Target, a bacterial histidine kinase or one domain of it: MIDWARIAELQQDIGAEDFAELTALFLEEVEGVLDTLSDTARPEALAEQFHFLKGSALNIGFRRLAELCALAEHVAISGQPCGAPIARLRKAYAESKALFLSSEGRRALAG

Starting binder, a nanobody: EVQLVESGGGVVQPGGSLRLSCVASRITYGLYQMAWYRQTPGNQRDWLATIIGDSKTAYADSVKGRFTVSRDNAKNTVYLQMNSLRPEDTALYYCRDWGDNYWGQGTLVTVSS

Predicted starting complex, target first:
């Protein structure tokens, strides 16, 4: 679900003061894009959105979300319906965010 | 495969300004997640600034108010405007594509009197 080693690497890379700001920025962007996803959008536009989500997910360590974004990007490129991929992305994001913000998730970062 | 080339580095006096450019080639979806880093000898690369999506930006505290990141997708270019430069800003400056994890070769900035 979450790549805690990647999250720790990012925190070390940018420093504790900037880590909260940067992760908030990534979460805000991901949520904004997820809110606008429509299975009636052009395949090219969906592919761009899924590619963007994949990159953001990888940077904040949401490994499962990144995997689903890669699959969704392929579905969009092939011209196939994206309704189920979109639903899976939204669910995976909600689960990953909940785990990331939980006290168990925070302890894993500290440990 | 994406290639990133930084340019615009040089020698400036303290208080001076430079604008760095990072030109990307062979990109498919534009420059949605780009970052600037710098590296001094013997140290790891330090994150400086990030631009995500249309205009969302974040900056390291050491450069806030002095550096501005911007993007021109028509030119496949990300810029770093550096103002009020200090000797401690002397470093090799890199751009990084966070989406696909590519790095540029770096451009040298020297701030000296």
């Amino acid at each position: 679900m979450i790549d805690w080693a990647r999250i720790a690497e990012l925190q070390q890379d940018i420093g504790a003061e900037d880590f909260a700001e940067l992760t908030a920025l990534f979460l805000e962007e991901v949520e904004g894009v997820l809110d606008t996803l429509s299975d009636t959008a052009r395949p090219e536009a969906l592919a761009e959105q899924f590619h963007f989500l994949k990159g953001s997910a990888l940077n904040i360590g949401f490994r499962r979300l990144a995997e689903l974004c890669a699959l969704a990007e392929h579905v969009a490129i092939s011209g196939q319906p994206c309704g189920a991929p979109i639903a899976r992305l939204r669910k995976a994001y909600a689960e990953s965010k909940a785990l990331f913000l939980s006290s168990e998730g925070r302890r894993a970062l500290a440990g | 495969e994406v290639q990133l080339v930084e340019s615009g580095g040089g020698v400036v006096q303290p208080g001076g300004s430079l604008r760095l450019s990072c030109v990307a080639s062979r990109i498919t979806y534009g420059l949605y997640q780009m970052a600037w880093y710098r590296q001094t000898p013997g140290n790891q690369r330090d994150w400086l600034a990030t631009i995500i999506g249309d205009s969302k930006t974040a900056y390291a505290d050491s450069v806030k108010g002095r550096f501005t990141v911007s993007r021109d997708n028509a030119k496949n270019t990300v810029y770093l405007q550096m103002n009020s430069l200090r000797p401690e800003d002397t470093a090799l400056y890199y751009c990084r594509d966070w989406g696909d994890n590519y790095w540029g070769q770096g451009t040298l900035v020297t701030v000296s009197s």

The site lies on the target's helices, where acidic side chains such as D18, E21, E29 and E48 mingle with greasy ones such as L22, L25, F26 and F52. The nanobody meets it with all three CDR loops and part of its framework. Residues are numbered sequentially along each chain, not by an antibody scheme.

Every structure here is modeled, and every verdict on binding is a prediction drawn from those models, not a measurement. Each trial mutates the baseline, the best binder so far, and is compared with it.

## Trial 1: I52V and R96M

What happens with I52V in CDR2 and R96M in CDR3? The variant ranks lower, and the baseline stays. Binder I52 rests against target L25, F26 and F52, while binder R96 sits near the like charge of target R6. Methionine would remove that repulsion, but the shorter valine may fill the greasy patch less well. The variant has no reliable modeled pose, so this remains an inference.

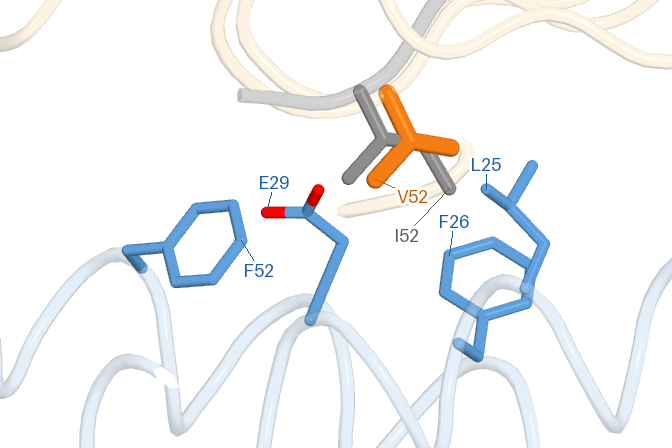
I52V beside target L25, F26, E29 and F52, with the old side chain gray, the new one orange and the target's residues blue. Only one of the repeated predictions is pictured each time, with dashes for its possible hydrogen bonds; the discussion ignores those that don't recur across predictions.

## Trial 2: Y29K and G99T

How does the binder fare with Y29K in CDR1 and G99T in CDR3? Computed binding is about the same, and neither mutation is kept. Binder Y29 lies along target A47, E48, H51 and E73 and hydrogen-bonds to E73; lysine retains only E48. The new threonine merely brushes target H51 and G55. Binder Y32 loses its hydrogen bond to target E48 while binder D100 gains one to target H51, so losses and gains may cancel.

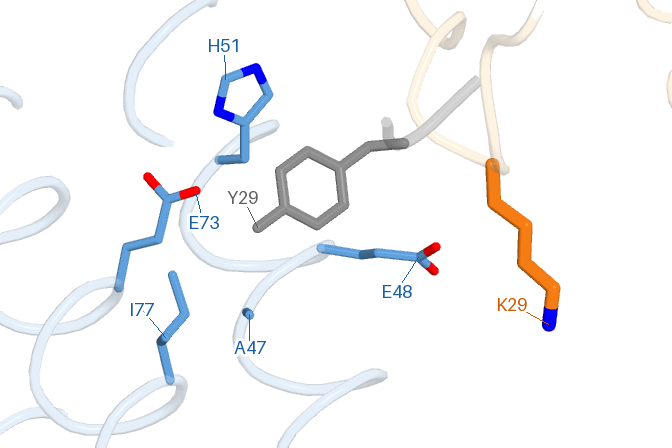
Y29K with target A47, E48, H51, E73 and I77.

## Trial 3: Y29S and D100K

What about Y29S together with D100K in CDR3? This pair is expected to reduce affinity and is dropped. Serine is too small to cover the surface that the tyrosine does. Binder D100 only grazes target H51 and K54, and lysine would bring a positive charge near the latter. Either could hurt, but the model finds no dependable placement to tell them apart.

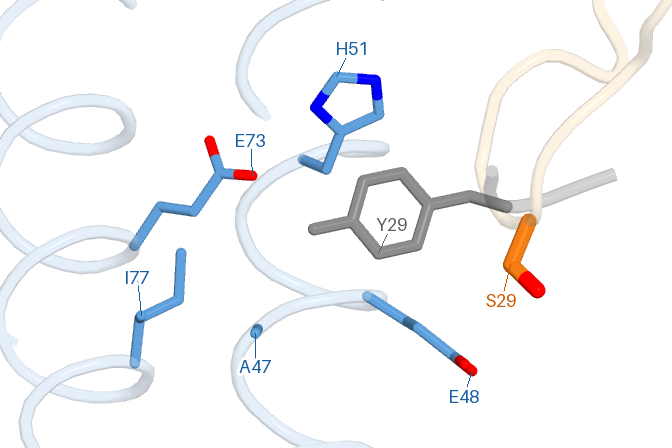
Y29S with target A47, E48, H51, E73 and I77.

## Trial 4: Q33L and G53D

Where do Q33L in CDR1 and G53D in CDR2 leave the design? Computed binding goes down, so the baseline stands. Binder Q33 hydrogen-bonds to target S56 and N59 and to the backbone of target F52 and S56, which a leucine side chain cannot do. Binder G53 lies near target E29, where aspartate could be repelled. Both explanations are tentative, since the variant's pose is uncertain.

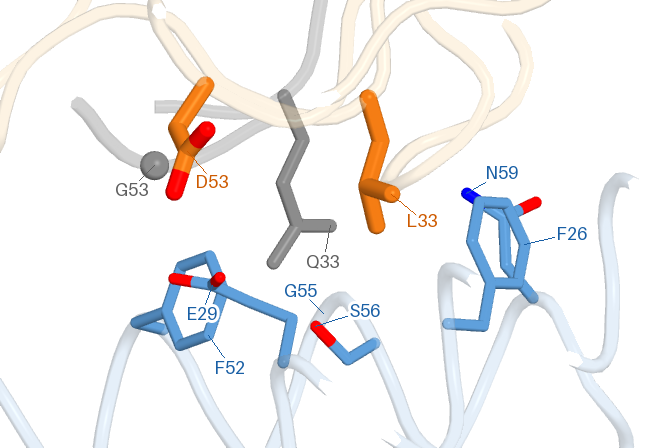
Q33L and G53D with target F26, E29, F52, G55, S56 and N59.

## Trial 5: K56D and D100N

What follows from K56D in CDR2 with D100N? The variant is predicted to bind more weakly and is set aside. Binder K56 lies across target L25, E28 and E29, forming a salt bridge with E29. Aspartate would turn that attraction into repulsion. This seems costlier than neutralizing the lightly engaged binder D100, though no trustworthy pose confirms it.

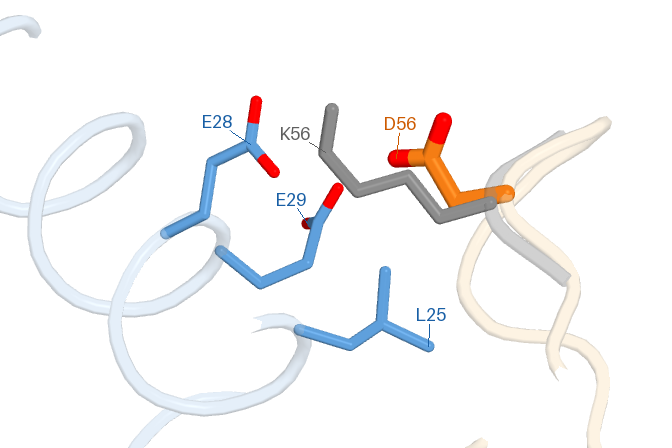
K56D, with the variant laid onto the earlier design's pose, near target L25, E28 and E29.

## Trial 6: Y59D and G99A

What do Y59D in CDR2 and G99A do? The ranking is essentially unchanged, as is the baseline. Binder position 59 only skims target D18 and E21 with either side chain, and the alanine makes glancing contact with target G55, L58 and N59. Binder R96 gains a salt bridge with target D13, without evident net benefit. These marginal positions seem to tolerate both changes.

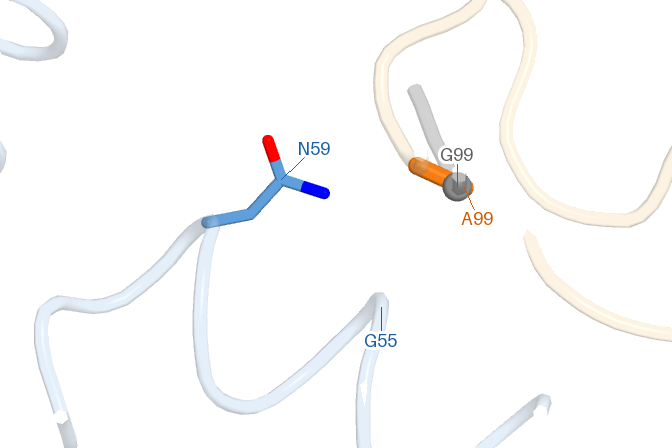
G99A next to target G55 and N59.

## Trial 7: I52D and G53L

How do the CDR2 mutations I52D and G53L turn out? Computed binding falls sharply, and both are discarded. Aspartate would press a charge against target L25, F26 and F52, which offer nothing to repay it for shedding water. Leucine adds bulk where the binder had no side chain. With no convincing modeled complex, the blame cannot be divided.

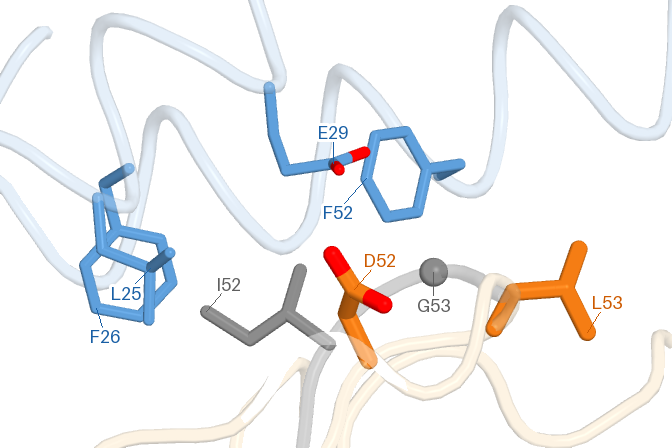
I52D and G53L, with the variant laid onto the earlier design's pose, near target L25, F26, E29 and F52.

## Trial 8: T50V

What does T50V in CDR2 do alone? Predicted affinity holds about level, and threonine stays. Binder T50 sits against target L22, whereas the similarly sized valine touches it only faintly. Trading a hydroxyl for a methyl beside a leucine looks attractive, but here it brings no closer fit.

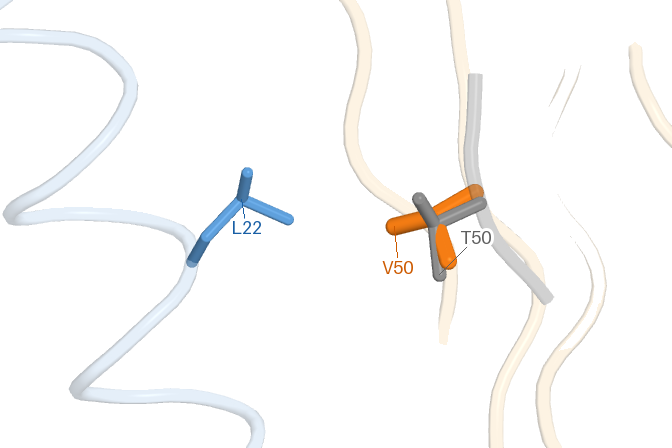
T50V beside target L22.

## Trial 9: D54N and A58L

What comes of D54N and A58L, both in CDR2? The pair is expected to enhance affinity and becomes the baseline. Binder A58 hardly reaches target E21, L22 and L25, but leucine settles against D18, E21 and L22. Framework Y37 also gains a hydrogen bond to target D13. Binder position 54 has no consistent contact before or after. Filling a gap is the visible explanation, although removing a negative charge near an acidic surface may help too.

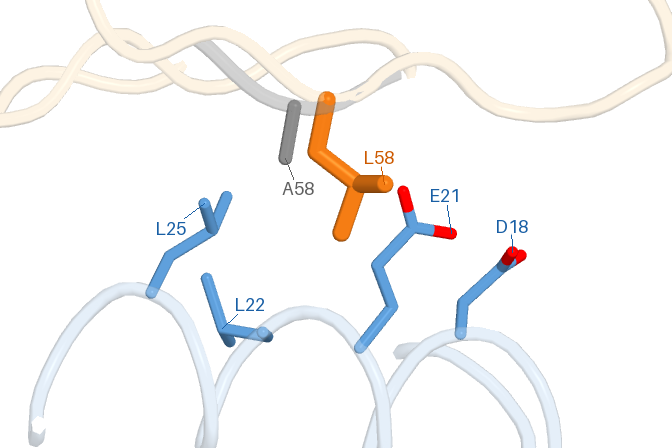
A58L with target D18, E21, L22 and L25.

## Trial 10: Y32N and K56T

How does the design respond to Y32N in CDR1 and K56T? It ranks lower, and neither is carried forward. Binder Y32 hydrogen-bonds to target E48 and leans on E48 and F52; asparagine just grazes H51, F52 and G55. Threonine keeps the lysine's contact with target L25 but gives up E28 and the salt bridge with E29. Both shorter side chains appear to lack the needed reach.

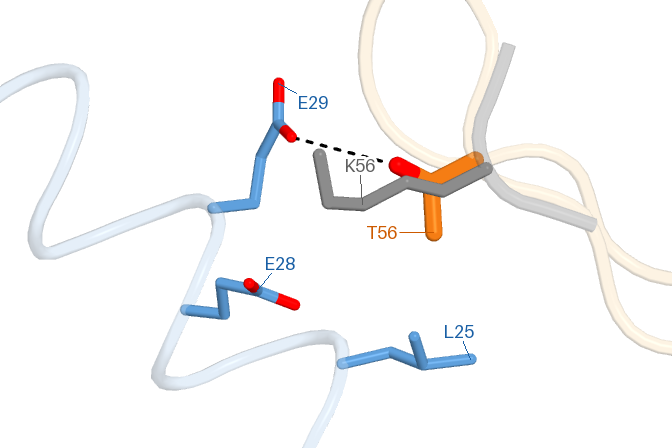
K56T with target L25, E28 and E29.

## Trial 11: G53T and L58R

What is the effect of G53T and L58R in CDR2? Computed binding goes down, leaving the baseline in place. The arginine forms salt bridges with target D18 and E21 and still lies against L22, while the threonine only brushes target E29. Elsewhere, binder W98 loses its backbone hydrogen bond to target N59, and binder Q33 its contact with target G55. Exposed salt bridges often earn little, and these may not offset such losses.

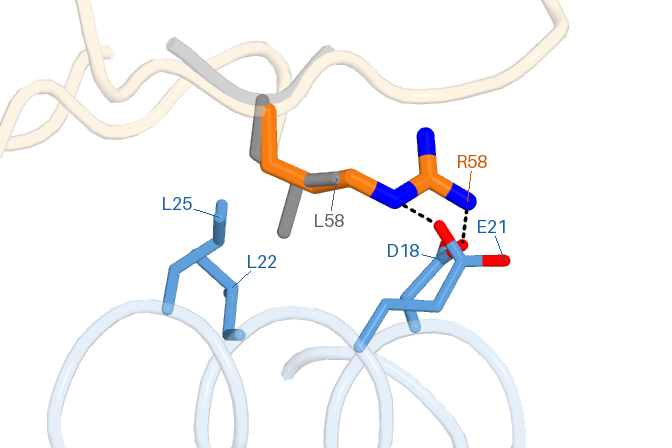
L58R with target D18, E21, L22 and L25.

## Trial 12: Y29K and Q33R

What if Y29K is paired with Q33R in CDR1? The variant is predicted to bind far more weakly and is rejected. Binder Q33 nestles among target F26, F52, G55 and S56, hydrogen-bonding to S56, N59 and the F52 backbone. Arginine is probably too long and charged for that niche. Y29K was tolerated in trial 2, so suspicion falls on Q33R, but the background differs and the pose is unresolved.

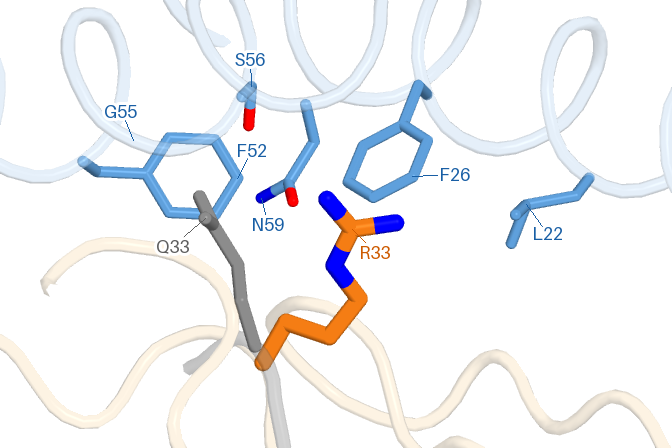
Q33R, with the variant laid onto the earlier design's pose, near target L22, F26, F52, G55, S56 and N59.

## Trial 13: W98L and D100Y

How do W98L and D100Y in CDR3 fare? Computed binding goes up, and both join the baseline. Binder D100 offered only a hydrogen bond to target H51. Tyrosine keeps that, adds one to the H51 backbone, and spreads over target H51, K54, G55 and L58. Meanwhile, leucine retains the tryptophan's contact with target N59 but gives up L10, L22, F26 and the backbone hydrogen bond to N59. Binder Y29 also loses its bond to target E73. The new ring plausibly outweighs these losses, though neither mutation is tested alone.

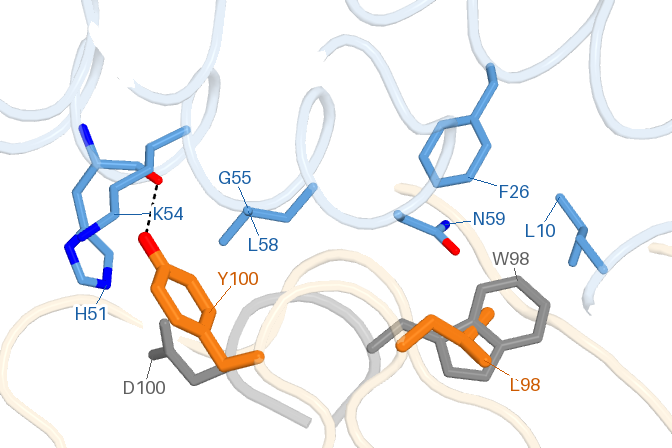
W98L and D100Y with target L10, F26, H51, K54, G55, L58 and N59.

## Trial 14: Y29W and G99D

What happens when Y29W accompanies G99D? The variant ranks far lower and is not kept. Tryptophan makes no lasting contact, abandoning the tyrosine's place on target A47, E48 and H51. The aspartate presses on target G55, and neighboring binder Y100 loses its hydrogen bond to the target H51 backbone. New links from binder R96 to target E9 and from binder L98 to target R6 apparently fail to compensate.

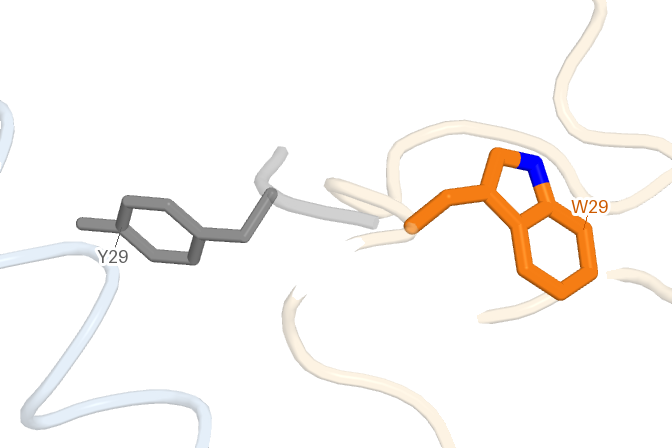
Y29W, with the old binder laid onto the new pose and no target residue close enough to be drawn.

## Trial 15: K56R and L98H

What about K56R in CDR2 with L98H in CDR3? They are expected to reduce affinity, so the baseline remains. Arginine forms salt bridges with target E28 and E29 but leaves L25, which the lysine's hydrocarbon stem covered. Histidine touches target N59, as leucine did. Losing the greasy contact may matter, but CDR1 also gains contacts, so the interface does not clearly explain the decline.

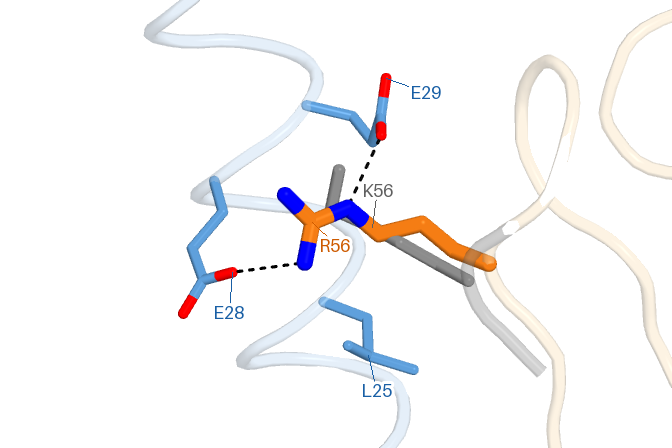
K56R with target L25, E28 and E29.

## Trial 16: Y29L and L58R

Where does Y29L combined with L58R lead? Predicted affinity drops steeply, and both are dropped. Leucine at binder position 29 has no stable hold on the target, forfeiting A47, E48 and H51. Arginine again bridges to target D18 and E21 while touching L22. The lost CDR1 contact is a likely cause, although arginine may share the blame, as both variants carrying it rank lower.

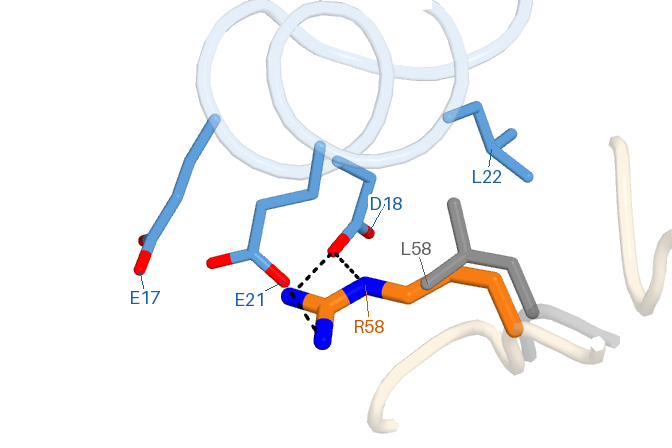
L58R with target E17, D18, E21 and L22.

## Trial 17: S55G

What does S55G in CDR2 do by itself? The variant is predicted to bind more tightly and becomes the baseline. Neither serine nor glycine has a persistent target contact, but their surroundings shift. Binder Q33 and the backbone of binder G53 gain hydrogen bonds to target E29, and binder T50 reaches target F26. Binder K56 gives up its salt bridge with E29 and its close fit against target E28. Glycine permits backbone angles that other residues resist, so it probably lets the loop seat better.

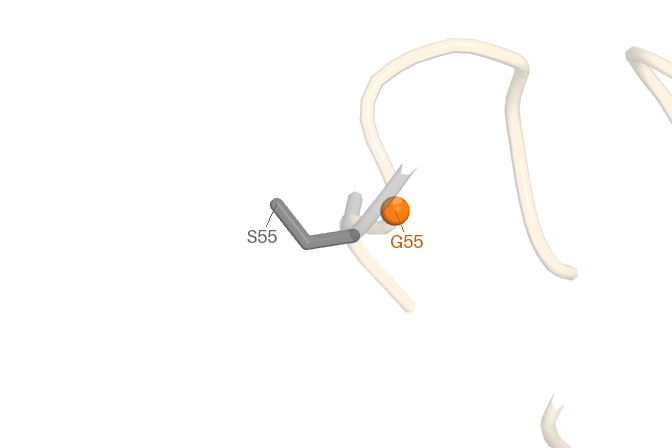
S55G, with no target residue close enough to be drawn.

## Trial 18: Q33N and N54E

How do Q33N in CDR1 and N54E in CDR2 turn out? Computed binding goes down by a wide margin, and the baseline holds. Binder Q33 hydrogen-bonds to target E29, S56 and N59; the shorter asparagine keeps only the S56 bond. Glutamate loses the backbone hydrogen bond that binder N54 makes to target E29 and brings a like charge near it. Binder G53 loses its bond to E29 too, suggesting that this network unravels as a whole.

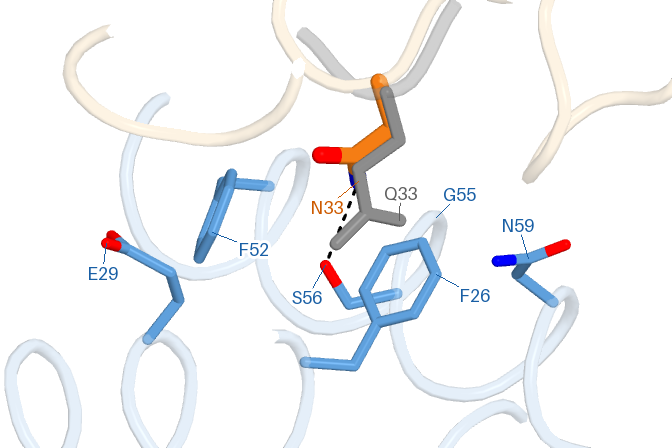
Q33N with target F26, E29, F52, G55, S56 and N59.

## What the target wants

The best design comes from trial 17 and carries D54N, S55G, A58L, W98L and D100Y. It ranks far higher than the start, and its interface is modeled with confidence.

Final binder: EVQLVESGGGVVQPGGSLRLSCVASRITYGLYQMAWYRQTPGNQRDWLATIIGNGKTLYADSVKGRFTVSRDNAKNTVYLQMNSLRPEDTALYYCRDLGYNYWGQGTLVTVSS

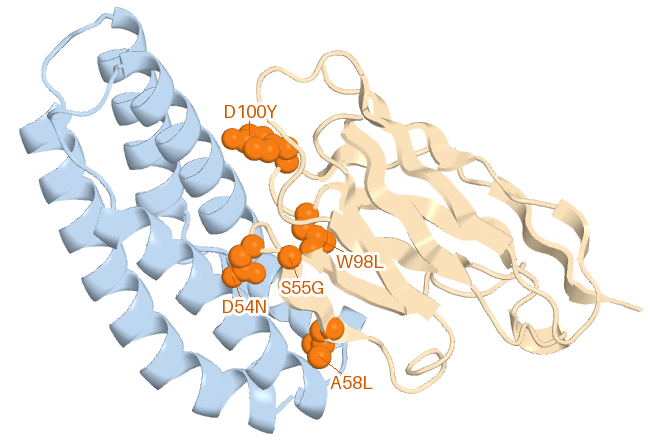
The whole final complex, with the target pale blue, the binder pale orange and side chains that differ from the start as orange spheres.

The predictions favor hydrophobic cover for target L22, L25 and F26, supplied by binder T50, I52 and L58 and the stem of K56, whose tip pairs with target E28. They favor glutamine at binder position 33, long enough to link target E29, S56 and N59. In CDR2, glycines at 53 and 55 and a neutral residue at 54 accompany backbone hydrogen bonds to target E29.

Tyrosines suit the surface around target E48, H51 and F52: binder Y29 and Y32 from CDR1, and Y100 from CDR3. Framework Y37 and W47 meet target D13, with W47 extending to I14 and D18, while binder R96 pairs with target E9 and D13.

The predictions argue against replacing binder Q33, shrinking or charging I52, adding a side chain at 53, placing acids near target E29, or losing the contact at binder position 29. Arginine at binder 56 or 58 adds salt bridges, yet those variants rank lower. Because most mutations come in pairs, these preferences are inferences, and only S55G has a predicted gain shown in isolation.